Minibinder replacements against a Parabasalia leucine-rich repeat protein

The binder covered a surface of strands and adjoining loops on a leucine-rich repeat family protein from Parabasalia, a face that mixed hydrophobic, polar and charged side chains. The structures and outcomes reported here came from a structural model, so they are plausible predictions that no measurement has verified.

Target sequence: MKRLTVDIIMKAPAFRNTLKERELDLRGLKIPRVENLGCTQDQFDVIDFSNNQIETLEDFPLLKRLTTLLINNNLIKKVAENFPDTCPNIKSIMLTNNNIRTFSDISPLTRCNEIQYLSLMENPITKIEDYRLIAIKLFSKLKYLDFQKVTEIERQKAKELTLT

Starting binder, 92 residues: SKLSFSEYLELLNELLSIDLDDLKKEVEKMSPEEREELLKFFQQLFNDIFTRLFLFYVKSGGNPDSDDFFQELFEKMRERYSEIMKVFEEAQ

Backbone model:
Amino acid sequence: MKRLTVDIIMKAPAFRNTLKERELDLRGLKIPRVENLGCTQDQFDVIDFSNNQIETLEDFPLLKRLTTLLINNNLIKKVAENFPDTCPNIKSIMLTNNNIRTFSDISPLTRCNEIQYLSLMENPITKIEDYRLIAIKLFSKLKYLDFQKVTEIERQKAKELTLT
Amino acid sequence: SKLSFSEYLELLNELLSIDLDDLKKEVEKMSPEEREELLKFFQQLFNDIFTRLFLFYVKSGGNPDSDDFFQELFEKMRERYSEIMKVFEEAQ
């Protein structure tokens, strides 16, 4: 089982992307858990964890600069309760093709008050009745969900939805 | 990876150009393990391209005049992805 060591992080590609953001590329490393990110010294706007084997969104240090987290194609089944405290300024989180089954699995994310762009495509949670309206209700600043613009009509319908 | 926006567009054009009949023939020759690996490769590639083109669009201050173009592009990408996934479903 491969570990995310400080050596791996320090050798990973770090660059300014096409949007001039500071990005760290940790894709395709077969890592099972987030760890040791303190060594990044909070220098990155974007961290890409896509194509790994991570099961829980947890063990982040305080990363105030981080606004975009790419975790497509992992095994995420839940988010740790303290995640919003460690990544308080997240605006974009892409969780396409993971193992999230219910909204309780990601309920801590609702305390990330700045989320504007979210993907939960190809997660079991998308099969829940009224999934899209529930997500829109729970993420008050969401501009796009699953790559589709959130409309005012959808926002109004979400307000009328009763969660039981 | 350090792919530029134009390189992601080139990869997308390649995905949109795949001959599905040829893909079916190749998939049918594969072991179950080889099919799963190729399926994961397509899932990962599409999700990377989708995410990168999307984020570029929304963070570049999206031009209202171009919104229809990106919506049509994303719809074409979804259709193509579904067609490719269906090839693997039918091979099971």
């Amino acid at each position: 089982m491969k570990r995310l060591t400080v050596d791996i992080i320090m050798k990973a590609p770090a660059f300014r992307n096409t949007l001039k953001e500071r990005e760290l590329d940790l894709r395709g490393l077969k890592i099972p858990r987030v760890e040791n990110l303190g060594c990044t010294q909070d220098q990155f706007d974007v961290i890409d964890f896509s194509n790994n084997q991570i099961e829980t969104l947890e063990d982040f240090p305080l990363l105030k600069r981080l606004t975009t987290l790419l975790i497509n194609n992992n095994l995420i089944k839940k988010v740790a309760e303290n995640f919003p405290d460690t990544c308080p300024n997240i605006k974009s989180i892409m969780l396409t093709n993971n193992n999230i089954r219910t909204f309780s699995d990601i309920s801590p994310l609702t305390r990330c008050n700045e989320i504007q762009y979210l993907s939960l495509m190809e997660n079991p949670i998308t099969k829940i009745e009224d999934y899209r309206l529930i997500a829109i209700k729970l993420f008050s600043k969401l501009k796009y969900l699953d790559f589709q613009k959130v409309t005012e009509i959808e926002r109004q319908k979400a307000k009328e939805l009763t969660l039981t | 990876s350090k792919l530029s926006f134009s390189e992601y567009l080139e990869l997308l054009n390649e995905l949109l150009s795949i001959d599905l009949d040829d893909l079916k023939k190749e998939v049918e020759k594969m072991s179950p393990e080889e099919r799963e690996e190729l399926l994961k490769f397509f899932q990962q590639l599409f999700n990377d391209i989708f995410t990168r083109l999307f984020l570029f669009y929304v963070k570049s201050g999206g031009n209202p005049d171009s919104d229809d173009f990106f919506q049509e592009l994303f719809e074409k990408m979804r259709e193509r992805y579904s067609e490719i996934m269906k090839v693997f479903e039918e091979a099971q």

At the start, the binder's third helix lay across target Leu70, Met94, Tyr117, Tyr144 and Phe147, and also reached target Glu21, Glu23, Arg27 and Asp48. Each mutant was built on and compared with the baseline, the best design up to that point. All replacements were in the binder.

Mutant 1. Introducing R52L and F54T gave a large decline in predicted binding. In the third helix, Arg52 had formed salt bridges with target Glu23 and Asp48, while Phe54 had rested against target Met94, Tyr117, Tyr144 and Phe147. The mutant could not be placed reliably on the target. Losing the charge, the aromatic ring or both was the likely cause.

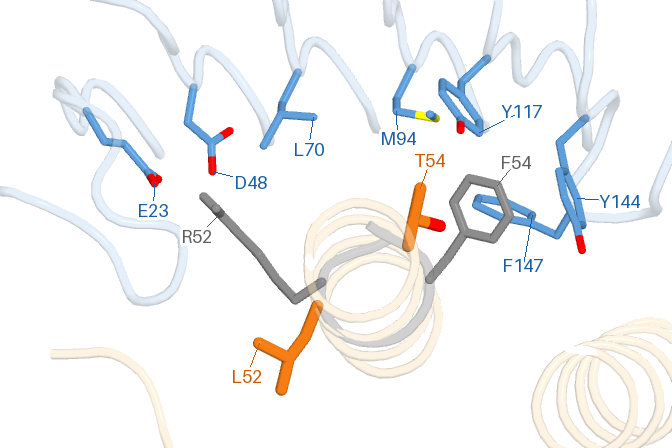
R52L and F54T near target Glu23, Asp48, Met94, Tyr117, Tyr144 and Phe147, with old side chains in gray, new ones in orange and target residues in blue. In every panel, a dashed line is a polar contact in that particular model; some don't hold up in repeat predictions, and the text doesn't count them.

Mutant 2. Our model suggested that S1G with N47D had little effect on recognition of the target. Position 1 only grazed the target in either form. In the third helix, Asn47 had hydrogen-bonded to target Asn73 and touched target Thr96. Asp47 met Asn73 without that bond and brought a like charge near target Glu122, both apparently tolerated. The baseline stood.

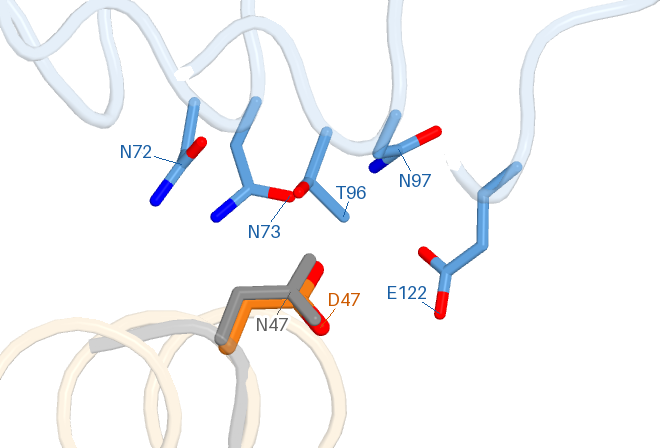
N47D near target Asn73, Thr96 and Glu122.

Mutant 3. Carrying Y57Q and R78K, the binder was expected to attach about as firmly as before. Tyr57, in the third helix, had brushed target Tyr144, and Arg78, in the fourth, had brushed the target loop from Asp146 to Gln148. Neither new side chain held a lasting contact, but there had probably been little to lose. Neither was kept.

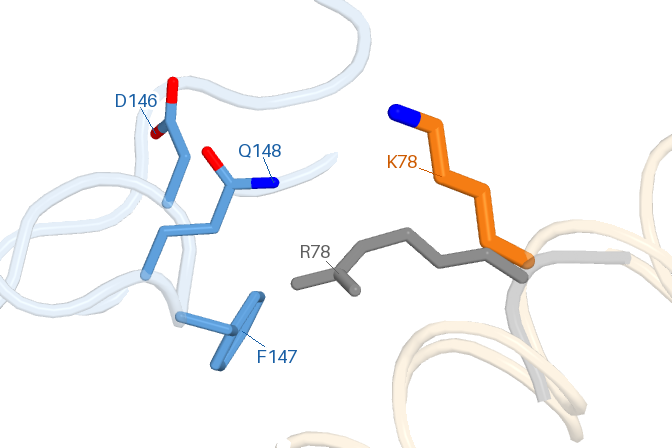
R78K near target Asp146, Phe147 and Gln148.

Mutant 4. Introducing K2P and R78K produced no real shift in predicted binding. In the N-terminal loop, Pro2 lay against target Phe15 as Lys2 had, while Lys78 only skimmed target Gln148. The contacts changed little, and the baseline was retained.

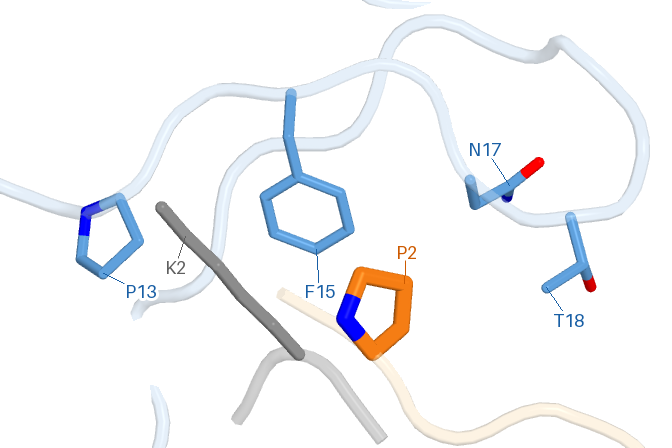
K2P near target Phe15.

Mutant 5. Our model suggested that N47A with E89K enhanced recognition of the target. Ala47 gave up the hydrogen bond to target Asn73 and sat against target Asn72 and Thr96, and binder Phe50 gained contact with target Met121. Position 89, in the fourth helix, had no stable contact before or after. A small, helix-favoring alanine may have let the third helix settle better, although a contribution from E89K could not be excluded. This mutant became the baseline.

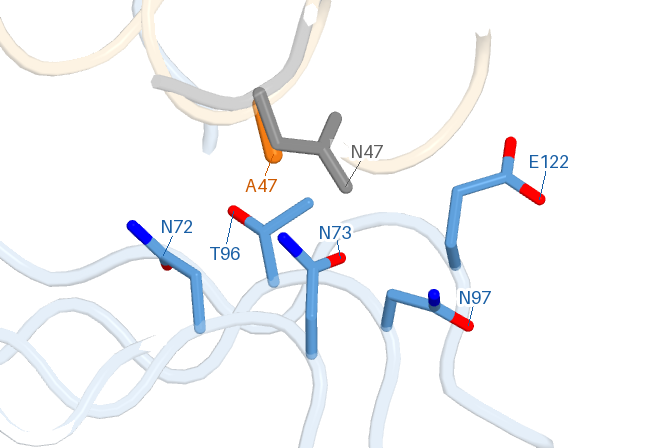
N47A near target Asn72, Asn73 and Thr96.

Mutant 6. Carrying Q44T and A47K, the binder was predicted to attach much less firmly. Gln44, in the third helix, had lain against target Asn51 and Asn73, which the shorter threonine hardly reached. Lys47 stretched past target Thr96 to Asn97 and Glu122. Despite new contacts elsewhere, binder Asp48, Phe50 and Thr51 lost their links to target Arg27, Met121 and Leu70, respectively. The long lysine may have displaced the helix, or the branched threonine may have suited it poorly.

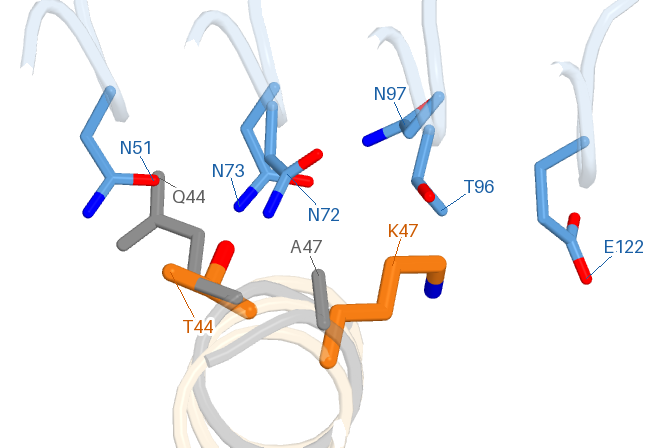
Q44T and A47K near target Asn51, Asn73, Thr96, Asn97 and Glu122.

Mutant 7. Introducing D48W and L55H, both in the third helix, gave a decline in predicted binding. Binder Asp48 had formed a salt bridge with target Arg27, which tryptophan scarcely touched. Leu55 had contacted target Met94, whereas His55 turned toward target Leu19 and Thr68 and hydrogen-bonded to Glu21. Binder Gln44 and Ala47 also slipped off target Asn73 and Thr96. The new polar contacts seemed insufficient to offset the lost charge pairing, added bulk or reduced hydrophobic packing.

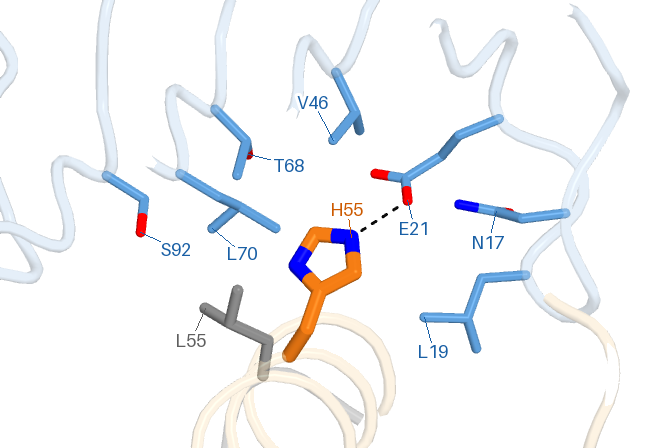
L55H near target Leu19, Glu21 and Thr68.

Mutant 8. Our model suggested that Q44Y with F74L left recognition of the target essentially unchanged. Tyr44 covered target Asn51 and Asn73 as glutamine had. In the fourth helix, Leu74 took over the contact between Phe74 and target Phe147, so an aliphatic side chain appeared adequate there. The baseline stayed.

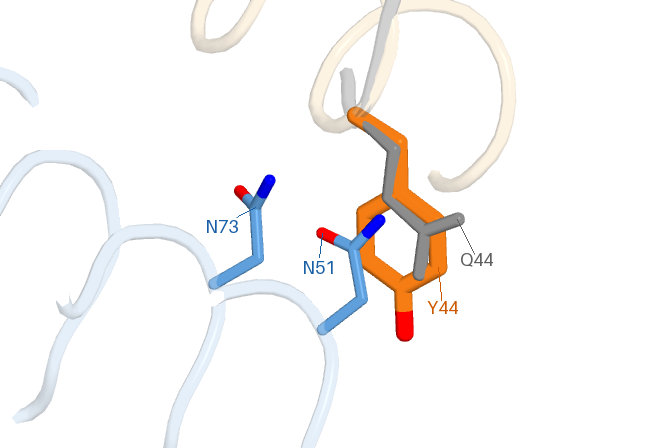
Q44Y near target Asn51 and Asn73.

Mutant 9. Carrying F74N and Y81I, the binder was expected to attach less firmly. Asn74 still touched target Phe147 and added a hydrogen bond to its backbone, but offered far less nonpolar surface than phenylalanine. Further along the fourth helix, Ile81 lost the contact that Tyr81 had made with target Glu122. Either loss could have outweighed the new bond.

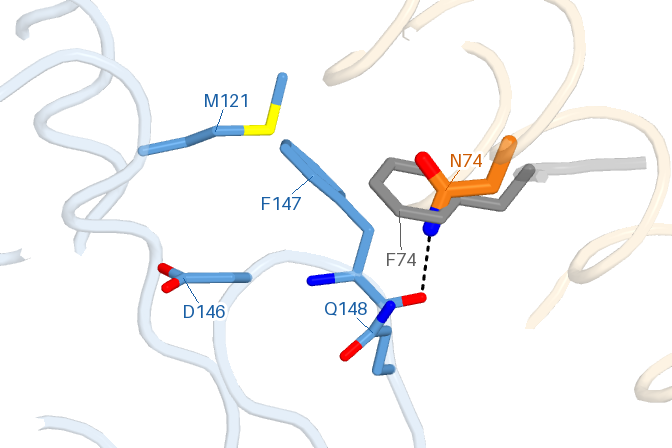
F74N near target Met121, Phe147 and Gln148.

Mutant 10. Introducing K2P and S60G gave an improvement in predicted binding. In this baseline Lys2 had formed a salt bridge with target Asp25, and Pro2 instead rested on target Phe15. Position 60, in the third helix, only grazed target Leu19 in either form. Binder Leu55 moved from target Met94 to Leu70, Arg78 gained a hydrogen bond to target Gln148, and Val58 left target Tyr117. Since K2P had brought no gain in mutant 4, S60G or the surrounding sequence may have mattered, but the contacts gave no clear explanation. Both replacements joined the baseline.

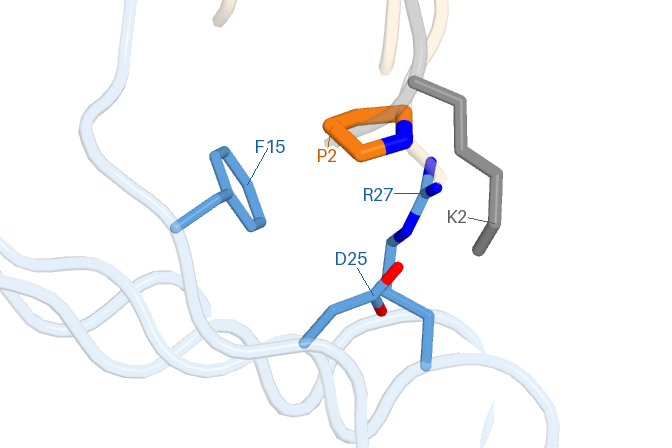
K2P near target Phe15, Asp25 and Arg27.

Mutant 11. Our model suggested that L12A with R78K made little difference to recognition of the target. Position 12, in the first helix, had no lasting target contact either way. Lys78 lost the arginine's hydrogen bond to target Gln148 and merely brushed that residue and Met121, so the bond appeared dispensable. The baseline was unchanged.

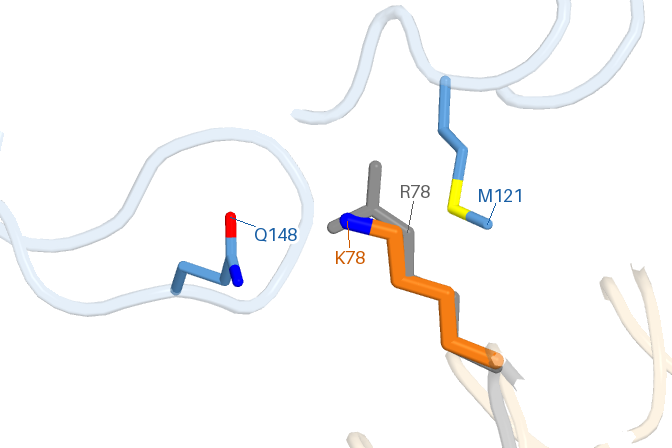
R78K near target Met121 and Gln148.

Mutant 12. Carrying P2Y and D48W, the binder was predicted to attach less firmly. Tyr2 preserved the proline's contact with target Phe15 and added a hydrogen bond to target Glu23. Trp48 lay against target Arg27 in place of the salt bridge. D48W had also featured in the decline of mutant 7, which cast suspicion on it without isolating its effect.

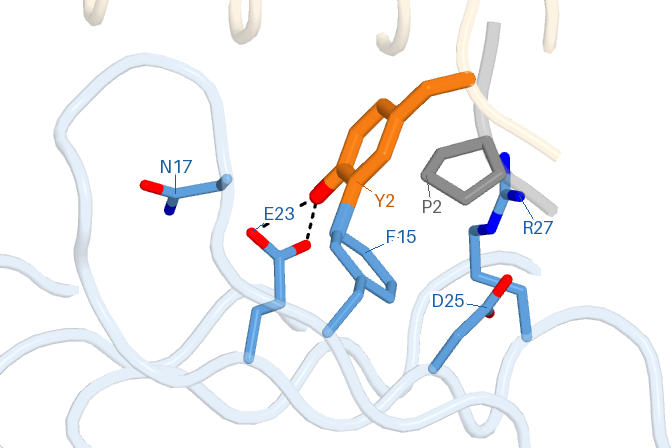
P2Y near target Phe15 and Glu23.

Mutant 13. Introducing Q44M and L55F produced no appreciable shift in predicted binding. Met44 stayed against target Asn51 and Asn73, without the backbone hydrogen bond that Gln44 had made to Asn73. Phe55 spread the leucine's contact with target Leu70 to Thr68 and Met94. Binder Lys59 meanwhile traded target Leu19 and its Glu21 salt bridge for Ser92 and Tyr117. Gains and losses may have cancelled, and neither replacement was adopted.

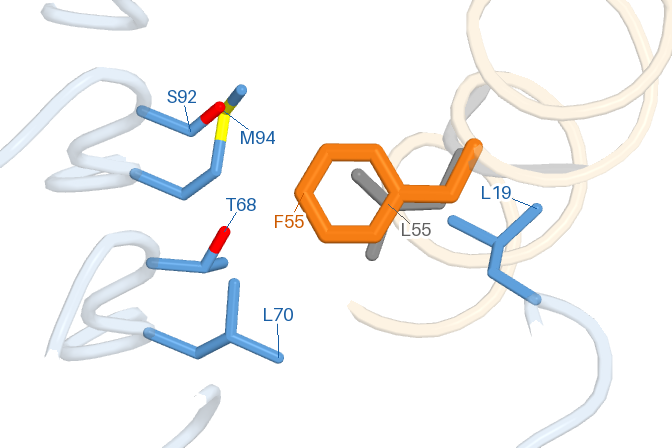
L55F near target Thr68, Leu70 and Met94.

Mutant 14. Our model suggested that D48T with E75L barely affected recognition of the target. Thr48 lost the salt bridge to target Arg27, and Leu75, in the fourth helix, lost the glutamate's faint contact with target Gln148. The salt bridge thus seemed optional, and any harm from Trp48 more likely came from its bulk. The baseline remained.

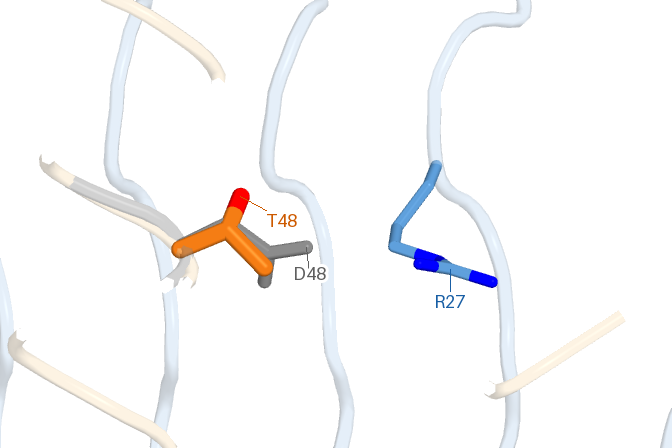
D48T near target Arg27.

Mutant 15. Carrying A47N and Y81K, the binder was expected to attach with about equal firmness. Like alanine, Asn47 touched target Thr96, and it added hydrogen bonds to target Asn73 and Glu122. Lys81 replaced the tyrosine's packing on Glu122 with a salt bridge, while binder Arg78 lost its bond to target Gln148. The new pairing may have offset any cost of restoring asparagine, or alanine may never have been essential. Neither replacement was kept.

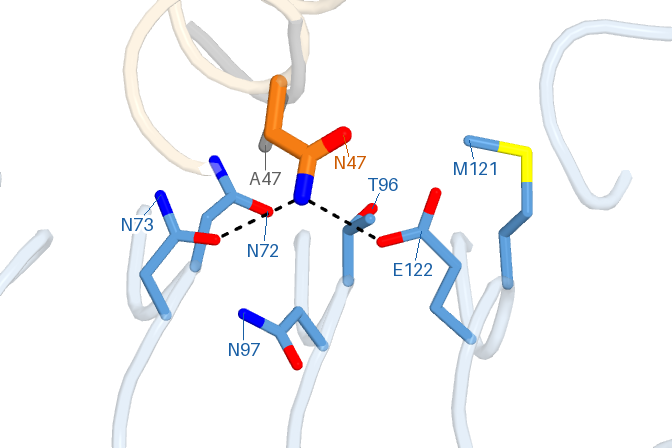
A47N near target Asn73, Thr96 and Glu122.

Mutant 16. Introducing Q43H and G60W, both in the third helix, gave a decline in predicted binding. Gln43 had skimmed target Asn73 and Asn97, whereas His43 touched Asn97 and made a backbone hydrogen bond to Asn73. Trp60 leaned on target Leu19, which glycine had hardly reached. Binder Tyr57 engaged target Tyr144 as Asp67 lost its bond to it, and Gln44 and Ala47 left target Asn73 and Thr96. The large tryptophan may have shifted the helix, though the contacts did not settle the cause.

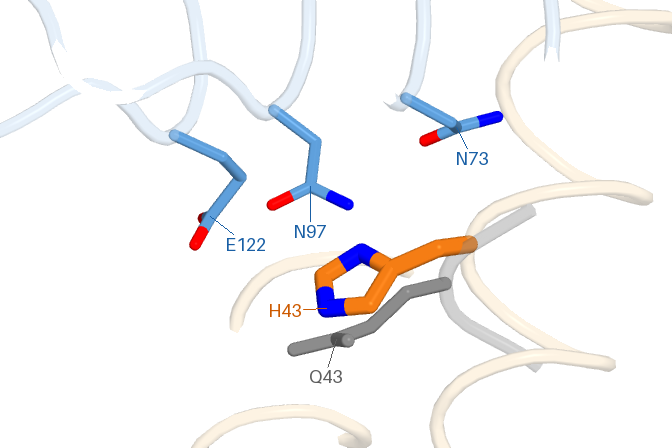
Q43H near target Asn73 and Asn97.

Mutant 17. Our model suggested that Q43Y with T51W left recognition of the target much as it was. Tyr43 made the same contacts as His43 had. In the middle of the third helix, Trp51 lost the threonine's hydrogen bond to target Asn72, kept target Leu70 and Met94, and reached Thr68. Binder Phe54 left target Met94, and Gln44 and Ala47 again lost target Asn73 and Thr96. Broader hydrophobic coverage may have compensated. The baseline held.

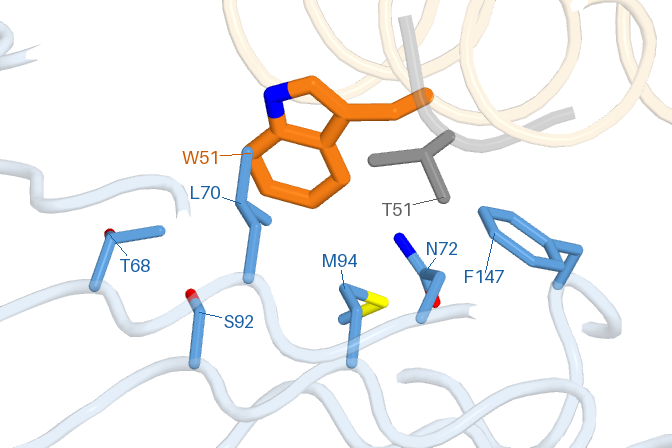
T51W near target Thr68, Leu70, Asn72 and Met94.

The best design overall was mutant 10, which carried K2P, N47A, S60G and E89K. Its predicted binding was far better than that of the starting binder, and its interface was modelled with confidence.

Final binder: SPLSFSEYLELLNELLSIDLDDLKKEVEKMSPEEREELLKFFQQLFADIFTRLFLFYVKGGGNPDSDDFFQELFEKMRERYSEIMKVFKEAQ

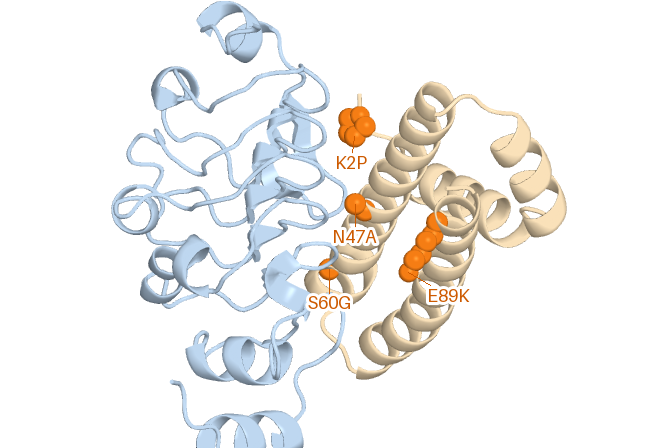
The final complex, with the target in pale blue, the binder in pale orange and the side chains that differ from the start as orange spheres.

The predictions favored a binder whose third helix laid hydrophobic side chains across the target's strands and adjoining loops. Binder Phe54 covered target Met94, Tyr117, Tyr144 and Phe147, supported by Phe50, Thr51, Leu55 and Val58. Beside them, binder Arg52 supplied a positive charge for target Glu23 and Asp48, and Lys59 paired less critically with target Glu21. From the fourth helix, the model favored phenylalanine or leucine at 74 against target Phe147, and tyrosine or lysine at 81 toward target Glu122.

Elsewhere on the binder, the preferred combination had alanine at 47, glycine at 60 and proline at 2, although no replacement was tested alone. Position 44 accepted glutamine, methionine or tyrosine, and 51 and 55 accepted aromatic rings without net gain. The predictions argued most strongly against removing Arg52 and Phe54 together and against pairing Thr44 with Lys47. They also disfavored designs with tryptophan at 48 or 60, or with Asn74 alongside Ile81. Extra hydrogen bonds were not by themselves a reliable sign of better predicted binding.